# Designing a minibinder against a DUF2507 protein

The target was a DUF2507 domain-containing protein from Bacillaceae.

Target sequence: MVPMFAYELLRDILIPEMLGKDTDEISYWVGKHIARTFPLLSVEEISSFFKEAAWGHLELVEQNKKEMKLELTGEIVERRLLMHDEPSFRLEAGFIAEQIQSQKNIITEAHEEIAKRKKKVYFIVRWDLKDHVQGEI

Starting binder sequence: LEDIIKEFKKRFKEAGGDPAEMLSTLLDFVSEVVAAPRANGGDDGEFSKEDKFEVAEVVIEFYIKLFKNPDFVRYLRSQ

Predicted structure:
């Protein structure tokens, strides 16, 4: 029994077969709901959660007034990129977006950019300073 | 599909906090869902969006229970 193989089977084969064309949309939604259950107070806590969840090593590499860029690496990420043509990282993107939205109280969205040859995934997390989340939006 | 979801919830509850058993139970659930005949037409091979969200909610419960389990973190690190 190999936990990495079991994760690969679940994430990259079985779930896409269940969800079909809706895989990315529903995975993003799933990520946001998991995040609401585990509110985290900093990017460092998000990175620690990724390590504990075996999602990979997540690191902040750039940030400005409108966005941040996170870098995801690690053995499980490299294996998913090697074994699958277009593995989905939408669940992770949704988790990150919801965590940052809660931390900043600003509407936040994320998308991933896969750098397959570098064996990395980037998350581009964007918010607009005019779009506050105050329960009144 | 309802029968499959009902059986999974029973097995998942009985698994308790054993990470390997919880993962095995979820893999069985997904495999049964993927293999199940489609009642909503049966000709497109794809669940309705409503059914997909019901399956997604089960997956969410699995992740939440797994991440609340300190034995899961120890199990992963021992691998």
């Amino acid at each position: 029994m190999v936990p990495m193989f079991a994760y690969e089977l679940l994430r990259d084969i079985l779930i896409p077969e269940m969800l079909g064309k809706d895989t990315d949309e529903i995975s993003y939604w799933v990520g946001k709901h998991i995040a609401r259950t585990f509110p985290l107070l900093s990017v460092e806590e998000i990175s620690s959660f990724f390590k504990e969840a075996a999602w990979g090593h997540l690191e902040l590499v750039e940030q400005n007034k409108k966005e941040m860029k996170l870098e995801l690496t690690g053995e499980i990420v490299e294996r998913r990129l090697l074994m699958h043509d277009e593995p989905s990282f939408r669940l992770e993107a949704g988790f990150i977006a919801e965590q940052i939205q809660s931390q900043k109280n600003i509407i936040t969205e994320a998308h991933e950019e896969i750098a397959k040859r570098k064996k990395k995934v980037y998350f581009i997390v964007r918010w607009d300073l005019k779009d506050h989340v105050q329960g009144e939006i | 599909l309802e029968d499959i979801i009902k059986e999974f919830k029973k097995r998942f509850k009985e698994a308790g906090g054993d990470p390997a058993e919880m993962l095995s139970t979820l893999l069985d659930f997904v495999s049964e869902v993927v293999a199940a005949p489609r009642a909503n037409g049966g000709d497109d091979g794809e669940f309705s969006k409503e059914d997909k969200f019901e399956v997604a909610e089960v997956v969410i419960e699995f992740y939440i229970k797994l991440f609340k389990n300190p034995d899961f973190v120890r199990y992963l690190r021992s691998q």

Nothing here was measured experimentally; all structures and binding effects are computational predictions.

## The binder's tail and the target's Trp29 surface

The first design, Q79N, was predicted to improve binding and became the current lead. The binder's terminal residue lay against target Pro3 as either glutamine or asparagine, so the contacts did not explain the advantage of the shorter amide.

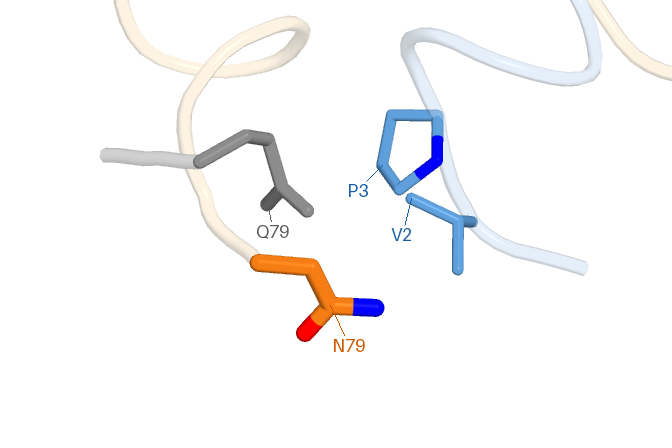
Q79N beside target Val2 and Pro3, with the old side chain gray, the new one orange and target residues blue. These views use one predicted model apiece and draw its polar contacts as dashes; a bond that most other predictions lack is treated as absent in the text.

Combining L23M, F53Y and E57I lowered predicted affinity. Binder Met23 kept target Ala6 but lost Tyr7, Tyr53 added target Val30 to Ile26 and Trp29, and Ile57 left target Trp29 for Val30 and His33. The binder settled differently, and its Leu27 and Val30 lost target Leu10. That rearrangement may have outweighed the new contacts, though no single replacement could be blamed.

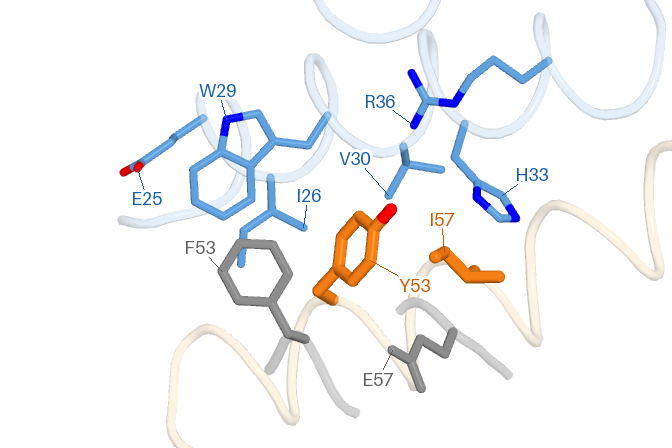
F53Y and E57I near target Ile26, Trp29, Val30 and His33.

## The edge at target Glu17

With P37K, predicted binding was stronger, and this design took over as the current lead. Binder Pro37 had made no persistent target contact, whereas lysine donated a hydrogen bond to the backbone of target Glu17. The neighboring binder Arg38 also gained a salt bridge to that glutamate. A positive side chain plausibly suited this acidic spot, and removing proline may have steadied the binder's second helix.

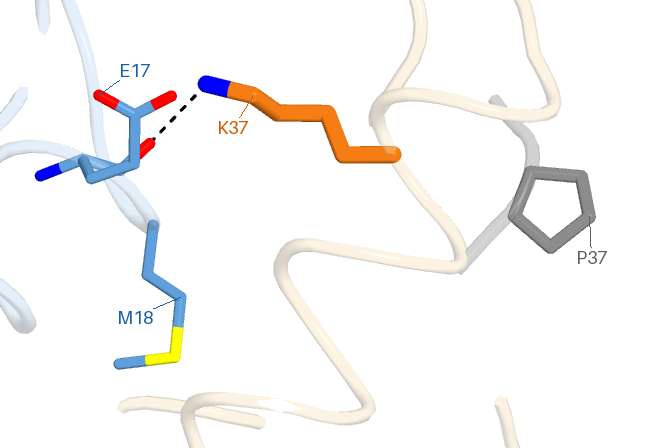
P37K beside target Glu17 and Met18.

## The hydrophobic center and its borders

I60L was predicted to impair binding severely. In the binder's third helix, Ile60 had rested against target Trp29, Val30 and His33; leucine exchanged Val30 for Ile34. Binder Ala56, Phe62 and Leu66 also lost target Trp29, Leu10 and Tyr7, respectively. In this sequence context, moving the side-chain branch seemed to disturb the fit along the helix.

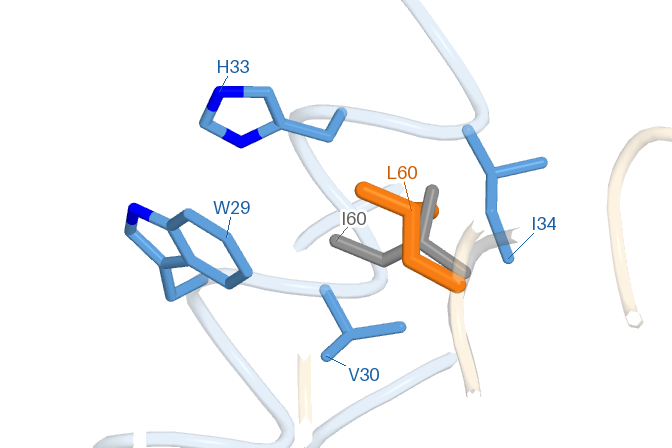
I60L among target Trp29, Val30, His33 and Ile34.

Predicted affinity was far lower with F67A. The ring of binder Phe67 had occupied a pocket lined by target Ile34, Phe38, Phe49, Ala53 and Trp55. Alanine reached only Ala53, probably leaving much of this aromatic pocket empty. Binder Leu66 and Phe72 also came away from target Tyr7.

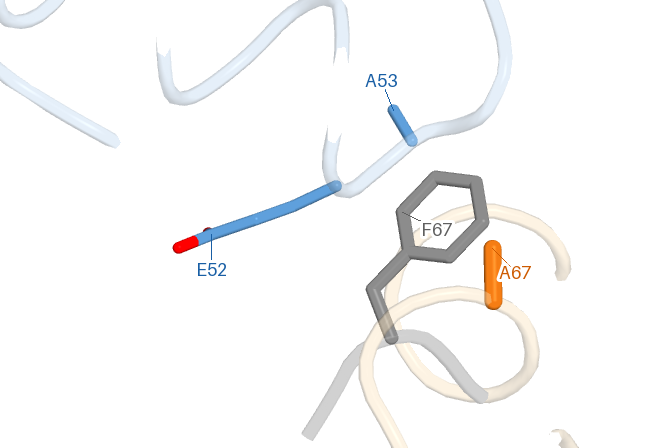
F67A near target Glu52 and Ala53.

L23F gave weaker predicted binding. Leu23, in the binder's second helix, had contacted target Ala6, and phenylalanine extended to Val2 and Tyr7 as well. However, the binder's third helix lost contacts with target Leu10, Ile15 and Trp29, suggesting that the ring was accommodated at the expense of packing elsewhere.

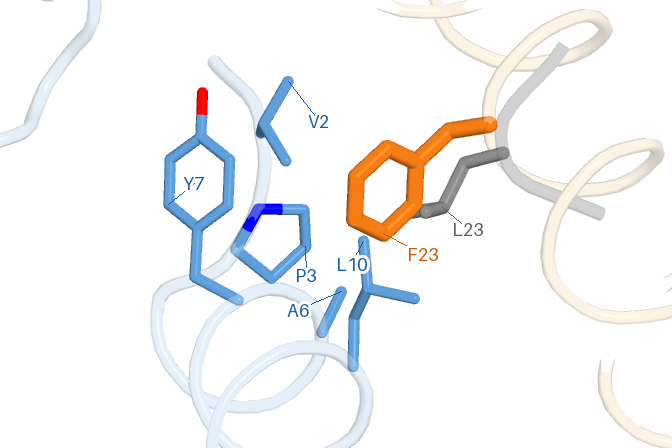
L23F beside target Val2, Ala6 and Tyr7.

A design carrying L23F, I60L and Y63E had much lower predicted affinity. Binder Phe23 lost the contact with target Ala6 and found no lasting partner, while Leu60 met only target Ile34. Binder Tyr63 had lain against target Tyr7 and Ile34, but glutamate merely grazed target Leu10. Hydrophobic contact thinned at every edited site, so the cost could not be apportioned.

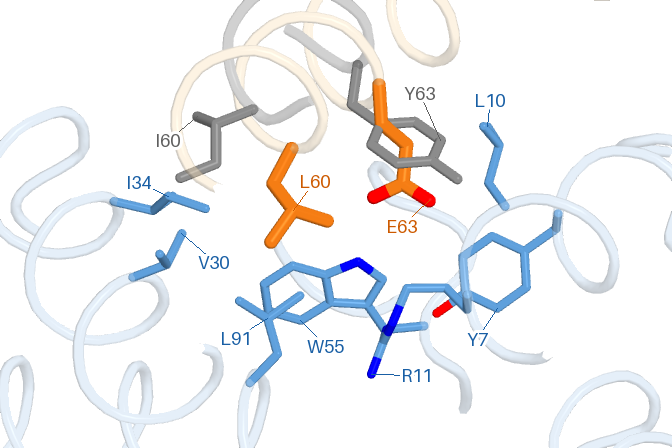
I60L and Y63E with target Tyr7, Leu10, Val30 and Ile34.

## The tail beside target Pro3

The reversion N79Q was predicted to impair binding. Binder Asn79 only brushed target Val2 in the current lead, and glutamine regained target Pro3, while binder Glu57 lost target Trp29 and binder Leu66 lost target Tyr7. This agreed with the first design in favoring asparagine, although the local contacts again offered no clear reason.

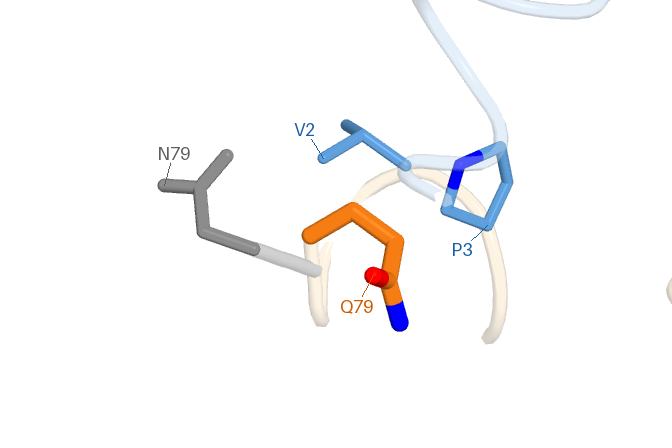
N79Q next to target Val2 and Pro3.

## Along the binder's third helix

On its own, Y63E made predicted binding much weaker. Where binder Tyr63 had pressed against target Tyr7 and Ile34, glutamate only skimmed those residues and Leu10. Binder Ala56, Phe62 and Leu66 lost contacts too. The likely cost was both the missing ring and a charge placed in nonpolar surroundings, where little compensates for shedding its water.

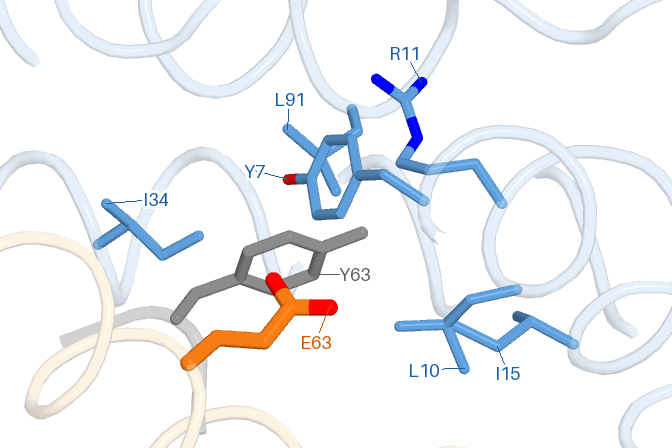
Y63E among target Tyr7, Leu10, Ile34 and Leu91.

V59I lowered predicted affinity. Both valine and isoleucine at binder position 59 contacted target Ile15, so the added carbon found no new partner. Binder Glu57, Phe62 and Leu66 parted from target Trp29, Leu10 and Tyr7, as might happen if the extra bulk nudged the helix outward.

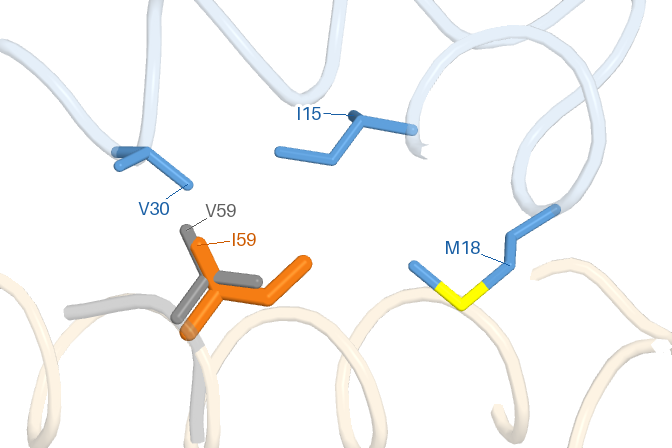
V59I near target Ile15, Met18 and Val30.

Together, L23Q, F62Y and Y63F were predicted to impair binding greatly. Binder Gln23 kept only a glancing contact with target Ala6, Tyr62 stayed on target Leu10, and Phe63 added target Leu10 and Leu91 to Tyr7 and Ile34. The binder moved as a whole, losing the salt bridge from its Arg38 to target Glu17 and the contact from its Val30 to target Met18. Added polarity at binder positions 23 and 62, or the missing hydroxyl at 63, could have contributed.

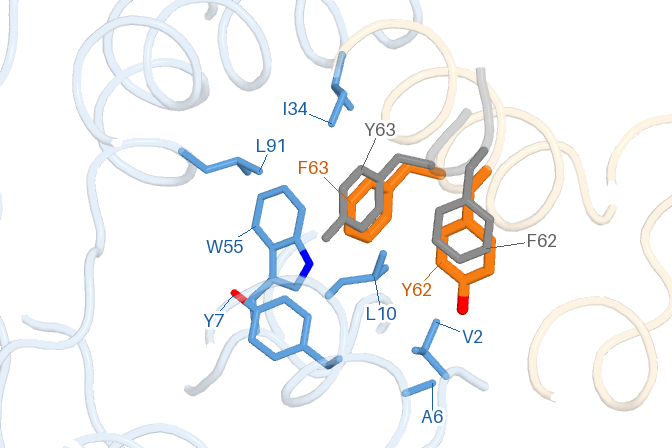
Y63F and F62Y with target Tyr7, Leu10, Ile34 and Leu91.

For I64L, predicted binding was far weaker. Either isomer at binder position 64 lay against target Thr37 and Phe38. Farther along, binder Phe72 lost target Tyr7 and Ala53, while binder Arg77 gained a salt bridge to target Glu52. Isoleucine's shape may have helped seat the following helix, but the local contacts did not account for so large an effect.

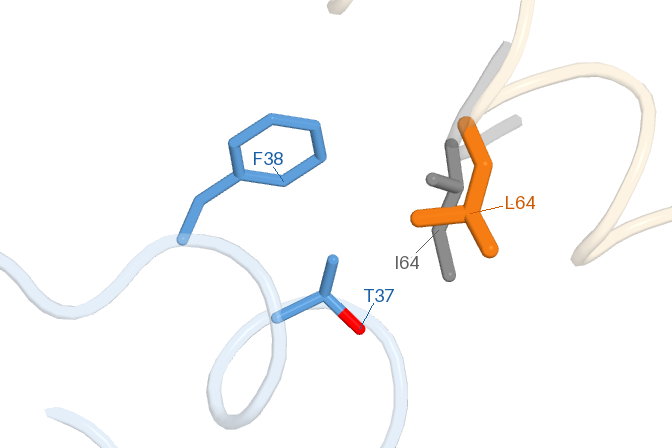
I64L beside target Thr37 and Phe38.

## The patch around target Met18

V33F was predicted to impair binding. Binder Val33 had contacted target Met18, and the much larger phenylalanine reached nothing more. The ring may have been awkward to accommodate, though the unchanged contacts left the cause open.

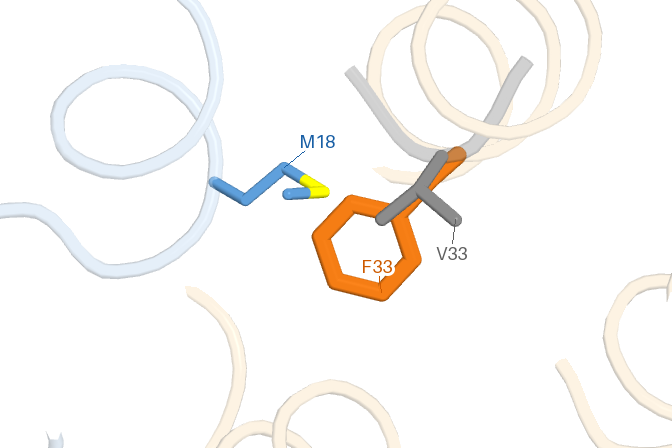
V33F next to target Met18.

At the next position, V34I gave lower predicted affinity. Binder Val34 had leaned on target Glu17, and isoleucine added Met18, while the distant binder Phe72 lost target Ala53. The reason for the decline was unclear, but an extra hydrophobic neighbor was evidently no guarantee of a better design.

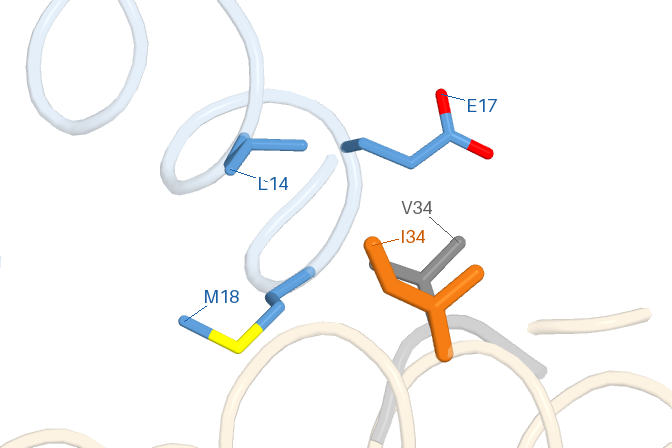
V34I near target Leu14, Glu17 and Met18.

## The aromatic pocket and the Trp29 surface

The combination of L26V, F62L and F67L weakened predicted binding. Binder Val26 retained target Leu10, whereas Leu62 no longer reached it. In the pocket formerly filled by binder Phe67, leucine held only target Phe38 and Ala53. The penalty was milder than for F67A, consistent with partial filling of the pocket, although the accompanying replacements clouded that comparison.

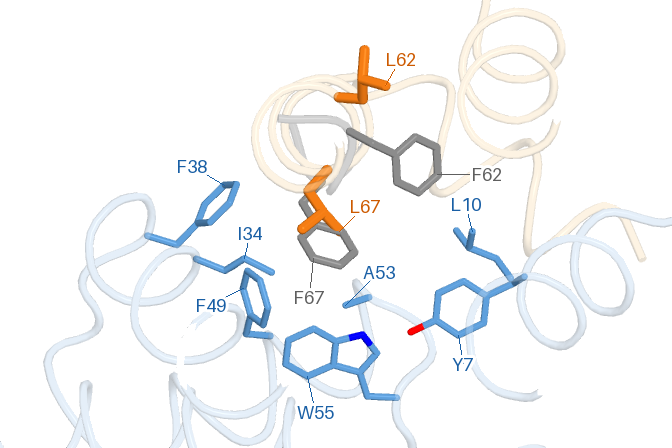
F67L and F62L with target Leu10, Phe38, Phe49, Ala53 and Trp55.

The combination of F47L, F53D and I60L strengthened predicted binding and became the current lead. Binder position 47 stayed in marginal contact with target Met18, and Asp53 gave up the phenylalanine's contacts with target Ile26 and Trp29. Binder Leu60 kept target Trp29, Val30 and His33 while adding Ile34. Binder Phe29 and Val55 gained target Met18 and Leu19, respectively, although the salt bridge from binder Lys49 to target Glu25 was lost.

I60L alone had sharply lowered predicted affinity, so its companions mattered. Removing a ring at binder position 47 or 53 may have let the helix settle around the leucine, but neither replacement was tested separately.

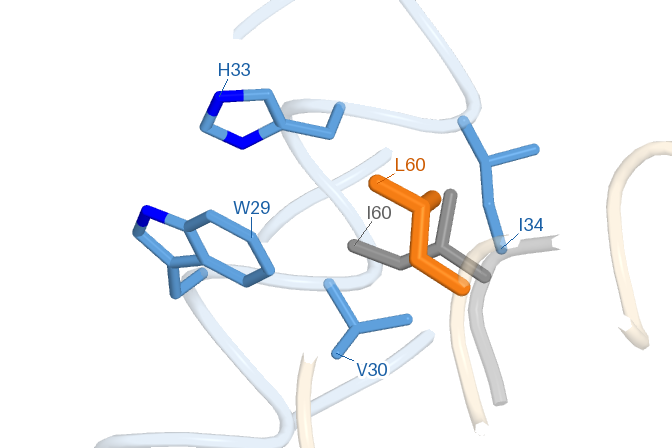
I60L surrounded by target Trp29, Val30, His33 and Ile34.

Made on that lead, A56G was predicted to impair binding. The methyl group of binder Ala56 had rested on target Trp29, whereas glycine made only faint contact with target Ile26, Trp29 and Val30. Lost packing and glycine's poor helix propensity probably outweighed the return of the salt bridge from binder Lys49 to target Glu25.

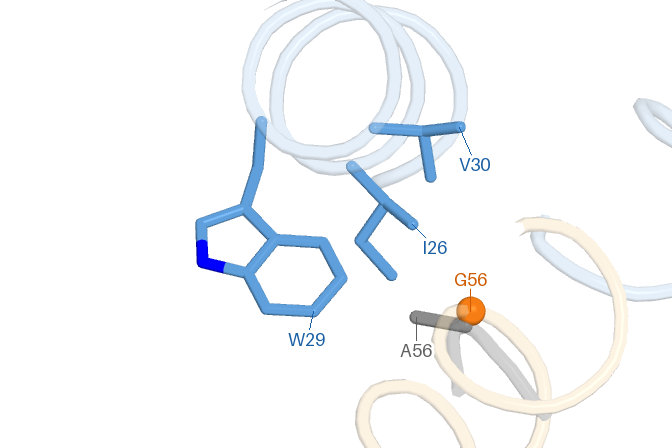
A56G beside target Ile26, Trp29 and Val30.

## The whole interface

The best design carried P37K, F47L, F53D, I60L and Q79N, and its predicted binding was far stronger than that of the starting binder. Its interface was modelled with confidence.

Final binder sequence: LEDIIKEFKKRFKEAGGDPAEMLSTLLDFVSEVVAAKRANGGDDGELSKEDKDEVAEVVLEFYIKLFKNPDFVRYLRSN

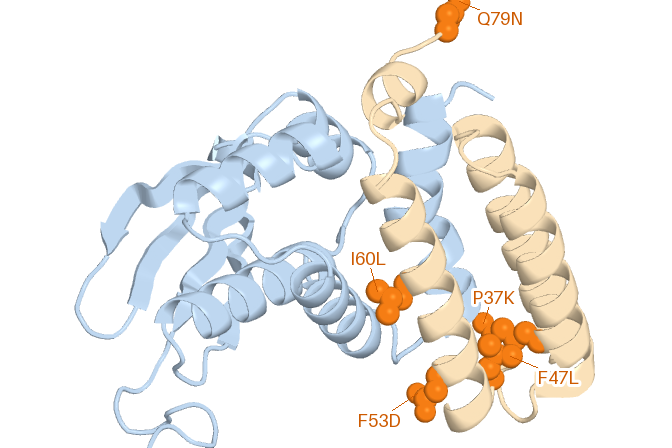
The final complex, with the target pale blue, the binder pale orange and side chains that differ from the start as orange spheres.

The predictions favored a closely fitted hydrophobic face on the binder's third helix: Phe67 in the target's aromatic pocket, Tyr63 against target Ile34 and Leu91, Phe62 on target Leu10, and Ile64 at target Thr37. Compact side chains were preferred at binder Val33, Val34 and Val59, with Ala56 keeping its methyl against target Trp29. Leucine at binder position 60 was favored only alongside Leu47 and Asp53.

Around that face, the best-predicted design offered positive side chains to acidic sites, with binder Lys37 and Arg38 at target Glu17 and binder Lys52 at target Asp22. The predictions argued against shrinking binder Phe67, putting a negative charge at position 63, enlarging Leu23 or those valines, and treating leucine and isoleucine as interchangeable.